# Fitting a minibinder to a DUF3889 protein

The surface in question is a helix, nearby strands and adjoining loops on a DUF3889 domain-containing protein from Paenibacillus beijingensis. The binder is a 70-residue miniprotein.

Target sequence: MLIWAVPALWAVPSISSAEPSYARFGRIAVKETIAKYGAEVVDYRYDGRFPLPDDMAEERFRLWLRKENREFGVTVHMTIVPSTNRLVSIRWESGTS

Starting binder: NLEEVIERLKEMMKEYGMTEEKREEVLKLLREKGVENYKEVIEELRKRFSERGQGLVDIVEPFLREVEAQ

The target's helix offers Arg27, Val30 and Ile34, its strands offer Glu40 through Tyr44 as well as Arg66 and Glu71, and a loop presents Ser21, Tyr22 and Ala23. All structures and binding changes here are computed, not measured.

Each candidate carries one or more replacements in the binder and is compared with the parent, the best design so far. The starting binder has no reliably modelled position on the target.

## 1. E51L

Problem: Loop residue Glu51 has no known partner. What does trading its charge for leucine do?

Solution: The candidate ranks worse. Its placement is also uncertain, so no contact explains the drop.

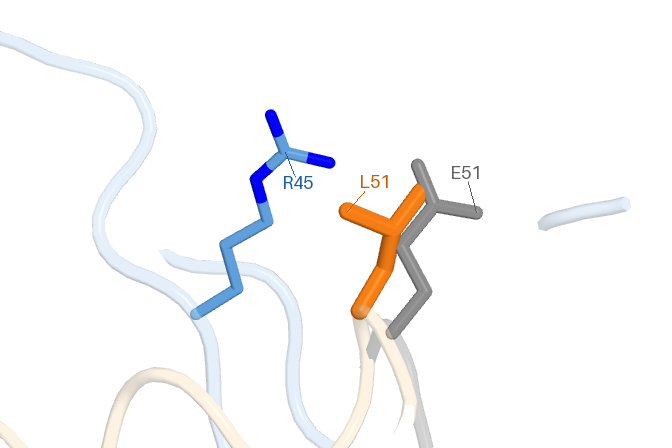
E51L near target Arg45, with the old binder overlaid on the new pose, the old side chain gray, the new one orange and target residues blue. These views use one predicted model apiece and draw its polar contacts as dashes; the text counts only contacts that most of the models share.

## 2. Q54L

Problem: Gln54, in helix 4, likewise has no assignable contacts. How does a nonpolar leucine compare?

Solution: Predicted binding is reduced. The binder still does not settle on the target, and the cause is unclear.

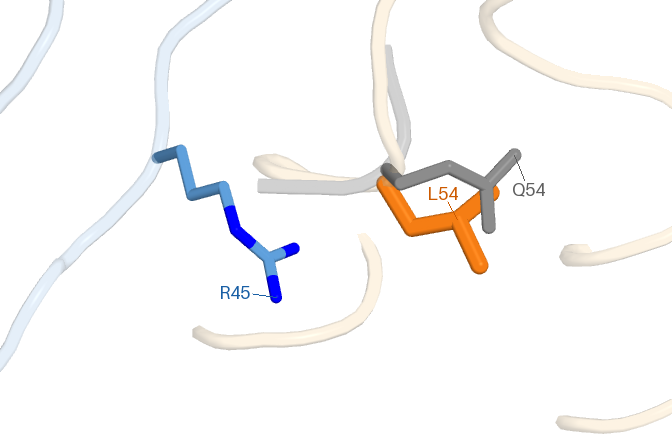
Q54L near target Arg45, with the old binder overlaid on the new pose.

## 3. R52L

Problem: Arg52 is a positive loop residue with no established partner. What happens with leucine there?

Solution: The replacement is expected to hurt. Losing the charge may matter, but there is no dependable pose to check.

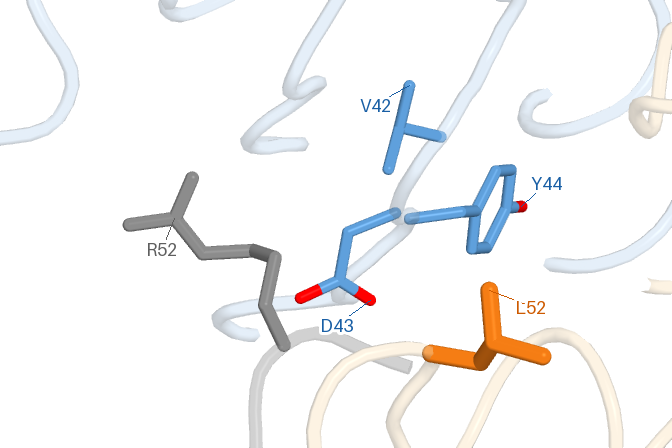
R52L near target Val42, Asp43 and Tyr44, with the old binder overlaid on the new pose.

## 4. G55A

Problem: Gly55 lies early in helix 4, its contacts unknown. What does alanine's methyl group do?

Solution: This candidate ranks worse and remains unplaced. Alanine usually suits helices, so this spot may need glycine's small size or flexibility.

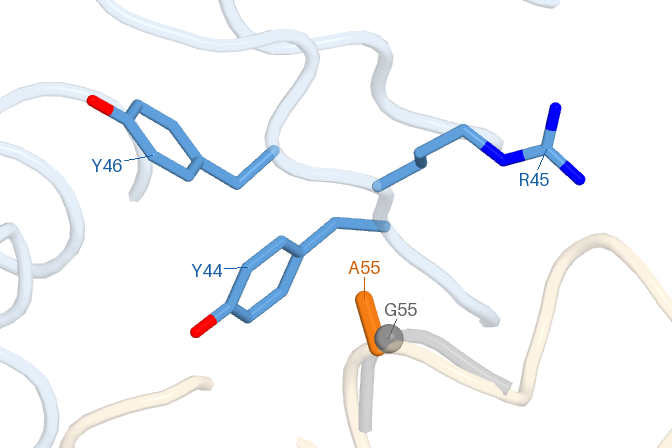
G55A near target Tyr44, Arg45 and Tyr46, with the old binder overlaid on the new pose.

## 5. I59A

Problem: Ile59, in helix 4, has no defined partner. How does shrinking it to alanine play out?

Solution: It is predicted to destabilize the complex. No clear pose emerges, though lost hydrophobic bulk is a plausible cause.

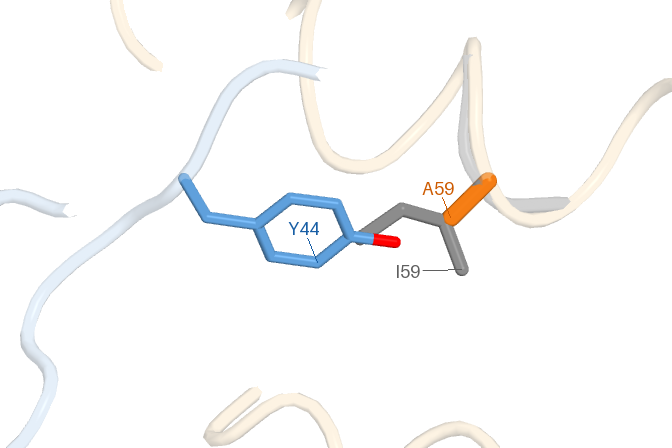
I59A near target Tyr44, with the old binder overlaid on the new pose.

## 6. G17A

Problem: Gly17, in the loop after helix 1, has no known contacts. What does alanine do here?

Solution: Predicted binding is essentially unchanged, and the placement stays uncertain. The starting binder remains the parent.

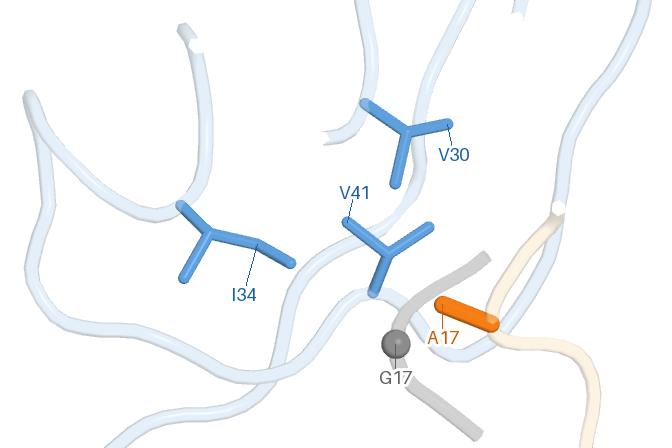
G17A near target Val30, Ile34 and Val41.

## 7. G17R

Problem: What if the same glycine becomes a long, positively charged arginine?

Solution: Predicted binding is improved, and this candidate becomes the parent. A defined pose appears, with Arg17 resting against target Ile34 and making a backbone-to-backbone hydrogen bond with Val41. Since alanine made no difference, arginine's long hydrocarbon stem may supply the reach needed to cover Ile34.

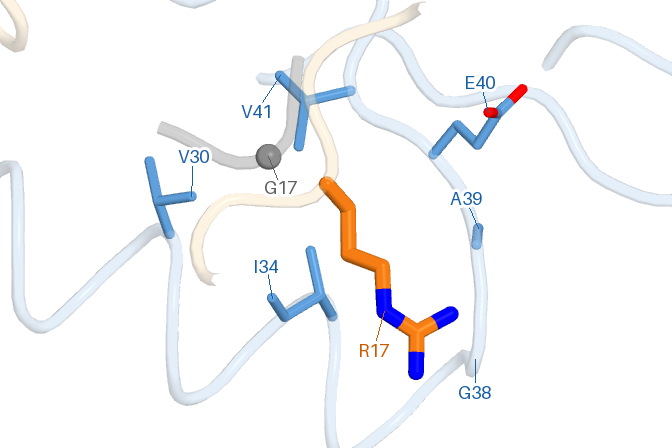
G17R near target Ile34, Glu40 and Val41.

## 8. R52Q, G53S and L56I

Problem: Arg52 forms a salt bridge with target Glu71, and the backbone of Gly53 hydrogen-bonds to Asp43. Leu56, in helix 4, grazes Val41, Val42 and Tyr44. How do glutamine, serine and isoleucine fare in their respective places?

Solution: The candidate ranks far worse and loses its defined pose. Glutamine cannot form a salt bridge, but the three effects cannot be separated here.

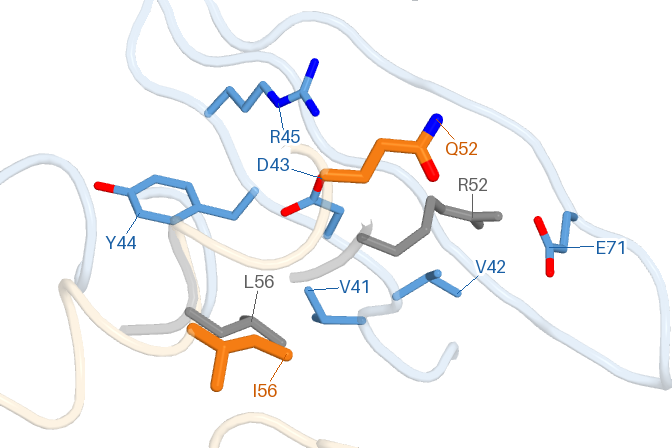
R52Q and L56I near target Val41 to Arg45 and Glu71, overlaid on the parent's pose.

## 9. E15D, K22R and G53H

Problem: Glu15, in helix 1, lies against target Lys31 and pairs with its charge. Lys22, in helix 2, brushes Val42, and the Gly53 backbone bonds to Asp43. What follows from a shorter acid, a different base and a histidine?

Solution: Predicted binding is greatly reduced, with no reliable placement left. Aspartate may fall short of Lys31, or histidine may crowd the loop; neither is tested alone.

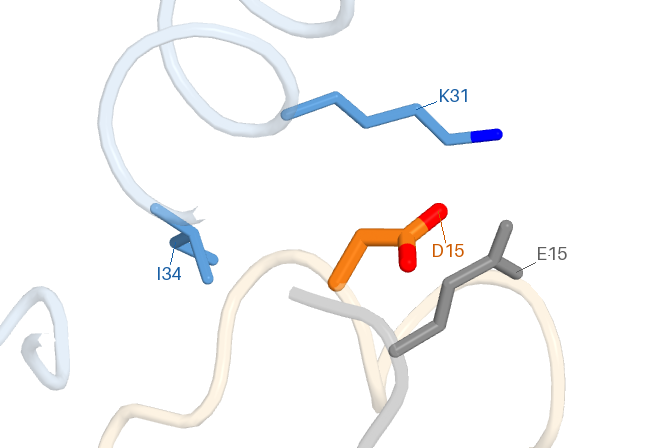
E15D near target Lys31 and Ile34.

## 10. R52Q

Problem: What does glutamine alone do in place of Arg52, the partner of target Glu71?

Solution: The candidate ranks worse, and its pose becomes uncertain. Leucine and glutamine both remove the positive charge and both rank lower, which suggests that the salt bridge helps hold the binder.

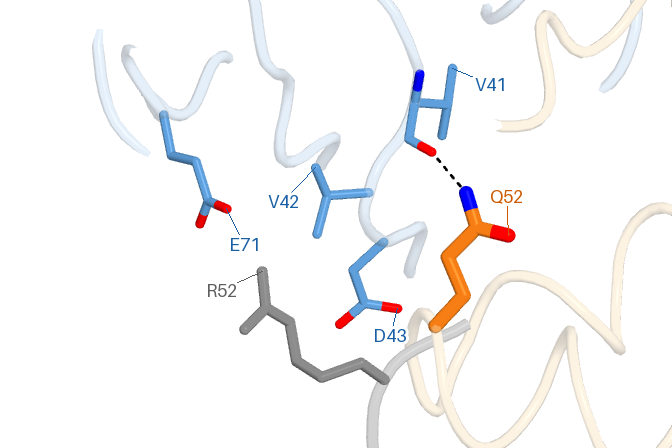
R52Q near target Val42, Asp43 and Glu71.

## 11. P62A

Problem: Pro62 sits within helix 4, lightly touching target Glu19 and Arg27. How does alanine compare?

Solution: The replacement is expected to hurt, and the binder's position is no longer clear. Alanine normally favors a helix more than proline does, and such faint contacts do not explain the loss.

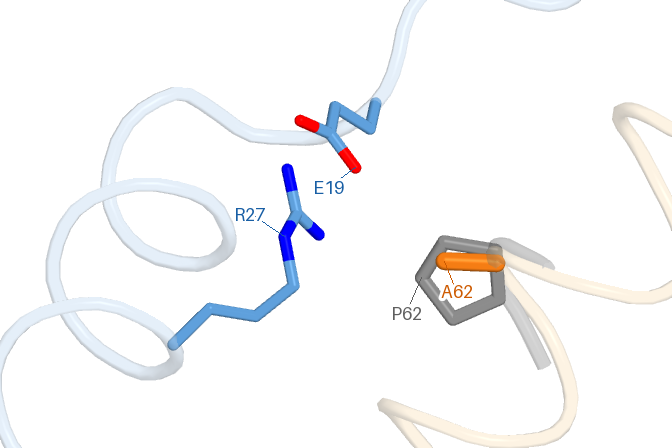
P62A near target Glu19 and Arg27, overlaid on the parent's pose.

## 12. Q54R

Problem: Gln54 hydrogen-bonds through its backbone to target Asp43. What does arginine do here?

Solution: It is predicted to stabilize the complex and is carried forward. The contacts do not show why: Arg54 lies near the similarly charged target Arg45, and binder Gly55 loses a backbone hydrogen bond with Tyr44. Attraction to acidic Asp43 is one possibility.

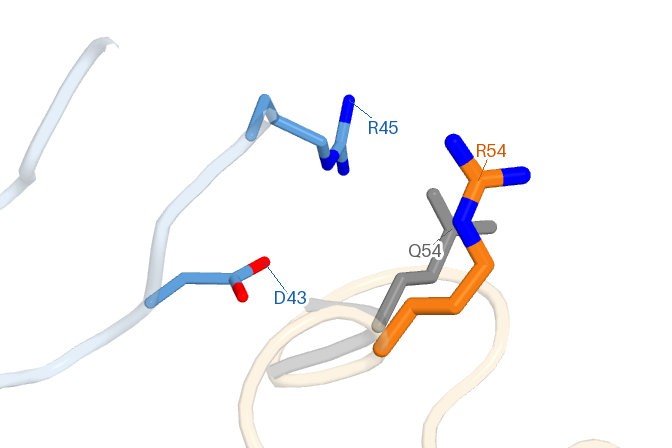
Q54R near target Asp43 and Arg45.

## 13. M18L, E20N and G55V

Problem: Loop residue Met18 skims target Glu40 and Val41, Glu20 in helix 2 skims Glu40, and the Gly55 backbone bonds to Asp43. What do leucine, asparagine and valine do together?

Solution: Predicted binding is sharply reduced, and the pose is lost. Crowding by Val55 would fit the earlier alanine result, but the other replacements may share the blame.

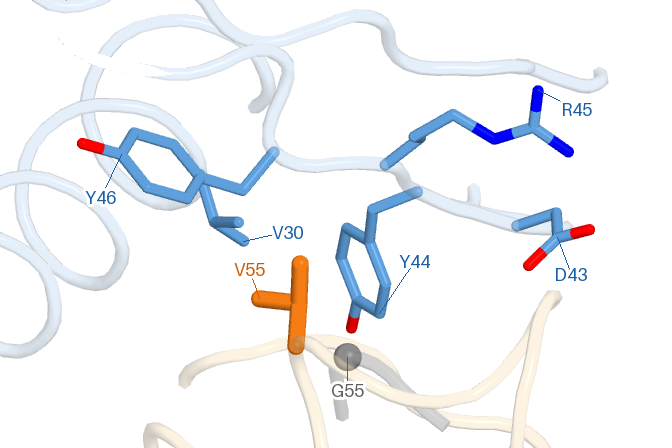
G55V near target Asp43, Tyr44 and Arg45.

## 14. Y16W, K22M and V67L

Problem: Tyr16, in helix 1, rests on target Arg27 and Val30. Neither Lys22 nor helix 4's Val67 keeps a lasting contact in this parent. How do tryptophan, methionine and leucine perform?

Solution: The candidate ranks far better, and all three enter the parent. Trp16 lies against target Val30 and Tyr44, while Met22 and Leu67 have no consistent partners. Binder Thr19 now meets Val42, and Leu56 meets Val41 and bonds through its backbone to Asp43. Tryptophan's larger ring may span the gap between the target's helix and strand, although its contribution is not isolated.

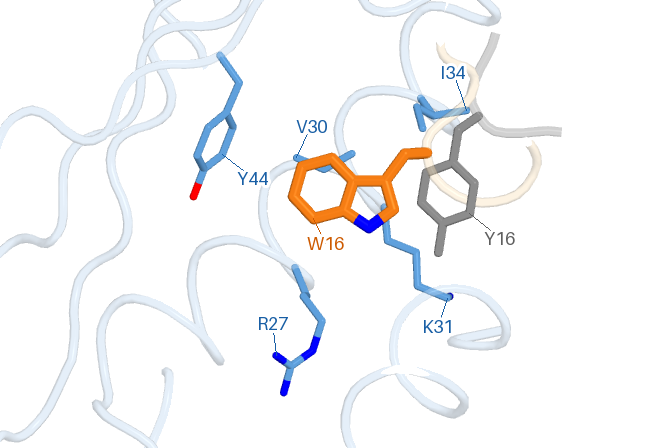
Y16W near target Arg27, Val30 and Tyr44.

## 15. L56I

Problem: Leu56 presses against target Val41 and Asp43, with a backbone hydrogen bond to the latter. What does its isomer, isoleucine, do?

Solution: It is predicted to destabilize the complex severely, leaving no trustworthy pose. Size and hydrophobicity are preserved, so shape is the likely issue: isoleucine branches right beside the backbone, where room may be scarce.

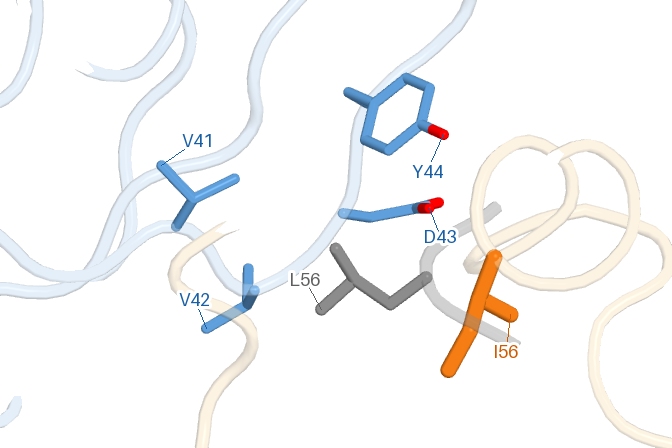
L56I near target Val41, Val42, Asp43 and Tyr44.

## 16. R54Q

Problem: Arg54 now only brushes target Asp43. What happens if it returns to glutamine?

Solution: The candidate ranks far worse, and its placement becomes doubtful. Arginine again outranks glutamine, perhaps through its charge, though so light a contact cannot explain the size of the effect.

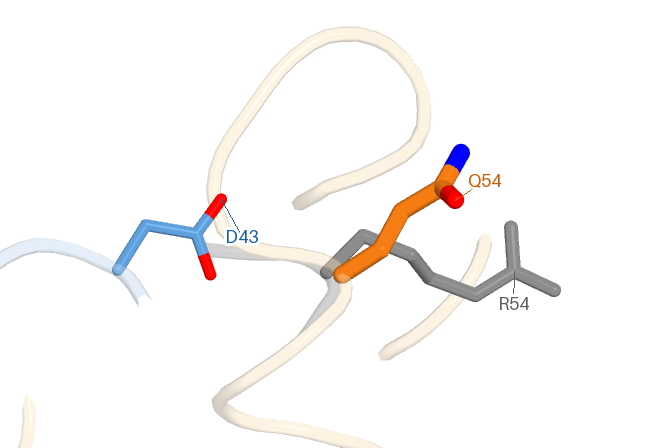
R54Q near target Asp43, overlaid on the parent's pose.

## 17. P62Q

Problem: Pro62 has no persistent target contact in this parent. What does glutamine do there?

Solution: The replacement is expected to help and is kept. Gln62 lies against target Tyr22. Binder Glu15 gains a salt bridge with Arg27, Trp16 also reaches Arg27, Leu56 reaches Tyr44, and Arg52 is no longer close to the positive Arg66. Alanine ranked worse in an earlier parent, so glutamine's reach probably matters more than removing proline.

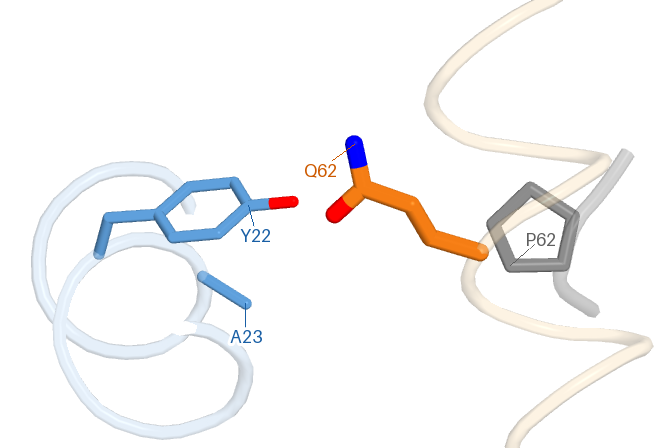
P62Q near target Tyr22 and Ala23.

## 18. E20K

Problem: Glu20 makes only glancing contact with target Glu40. What does reversing its charge with lysine do?

Solution: Predicted binding is improved, giving a new parent. Lys20 still only skims Glu40, but binder Met12 now meets target Tyr22, and Trp16 adds Tyr22 and Ala23. Relieving repulsion between two acids may let the binder settle more closely.

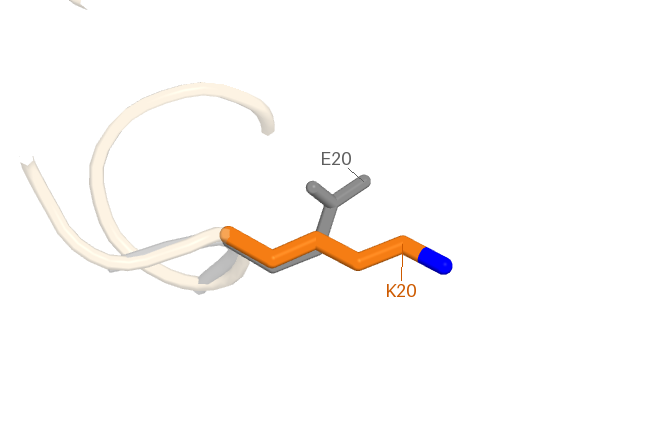
E20K, with no target residue close enough to be drawn.

## 19. L56V

Problem: Leu56 now lies along the target strand from Val41 to Tyr44, its backbone bonded to Asp43. How does the smaller valine fare?

Solution: The candidate ranks far worse. Val56 only grazes that strand. Binder Glu66 gains a salt bridge with target Arg27, but Glu15 loses its own, and Met12 and Trp16 leave Tyr22. Valine shares isoleucine's early branch, so leucine's shape probably matters.

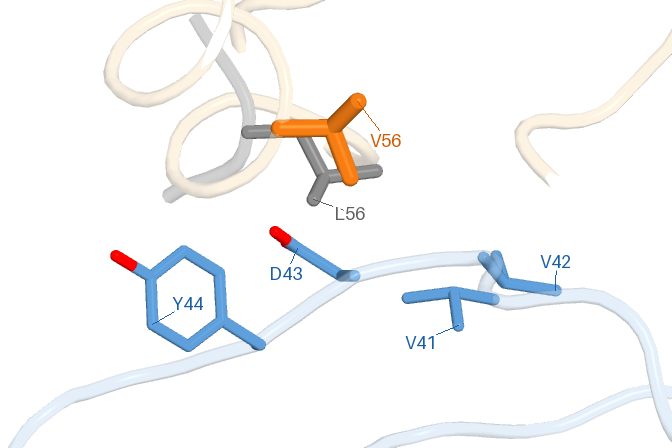
L56V near target Val41, Val42, Asp43 and Tyr44.

## The resulting design

Candidate 18 is the best overall. It carries Y16W, G17R, E20K, K22M, Q54R, P62Q and V67L, ranks far better than the starting binder, and has a confidently predicted interface.

Final binder: NLEEVIERLKEMMKEWRMTKEMREEVLKLLREKGVENYKEVIEELRKRFSERGRGLVDIVEQFLRELEAQ

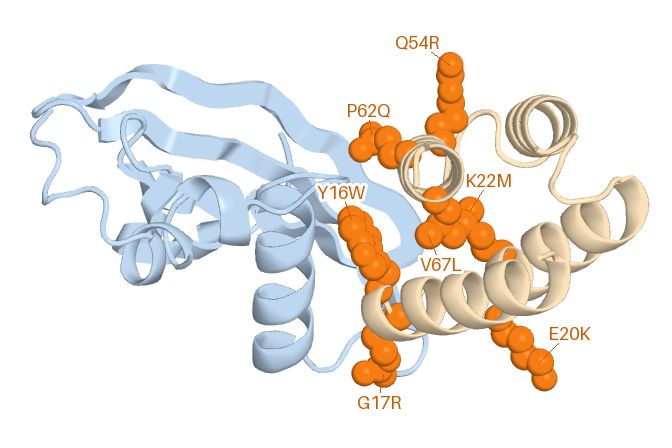
The final complex, with the target pale blue, the binder pale orange and side chains that differ from the start as orange spheres.

## What this target wants

The predictions favor broad nonpolar coverage of the target's helix and neighboring strand. Binder Trp16 reaches from Tyr22 across Gly26, Arg27 and Val30 to Tyr44, and the long Arg17 covers Ile34 while its backbone pairs with Val41. Along the strand, leucine is preferred at binder position 56, and the backbone from Gly53 to Leu56 hydrogen-bonds to target Asp43.

Target Tyr22 gathers the binder's Met12, Ile59, Phe63 and Glu66, the last also hydrogen-bonding to Ser21. Position 62 favors glutamine, which in the final model bonds to the backbone of target Ala23.

Charge matters around these contacts. Binder Arg52 pairs with target Glu71 despite the nearby Arg66, and binder Glu15 pairs with target Arg27. Arginine at binder position 54 and lysine at 20 are also favored, for less certain reasons.

The predictions argue against isoleucine or valine at binder position 56, neutral residues at 52 or 54, alanine at 59 or 62, and enlarging Gly55. Keeping Gly53 is prudent too, although it was only replaced alongside other residues.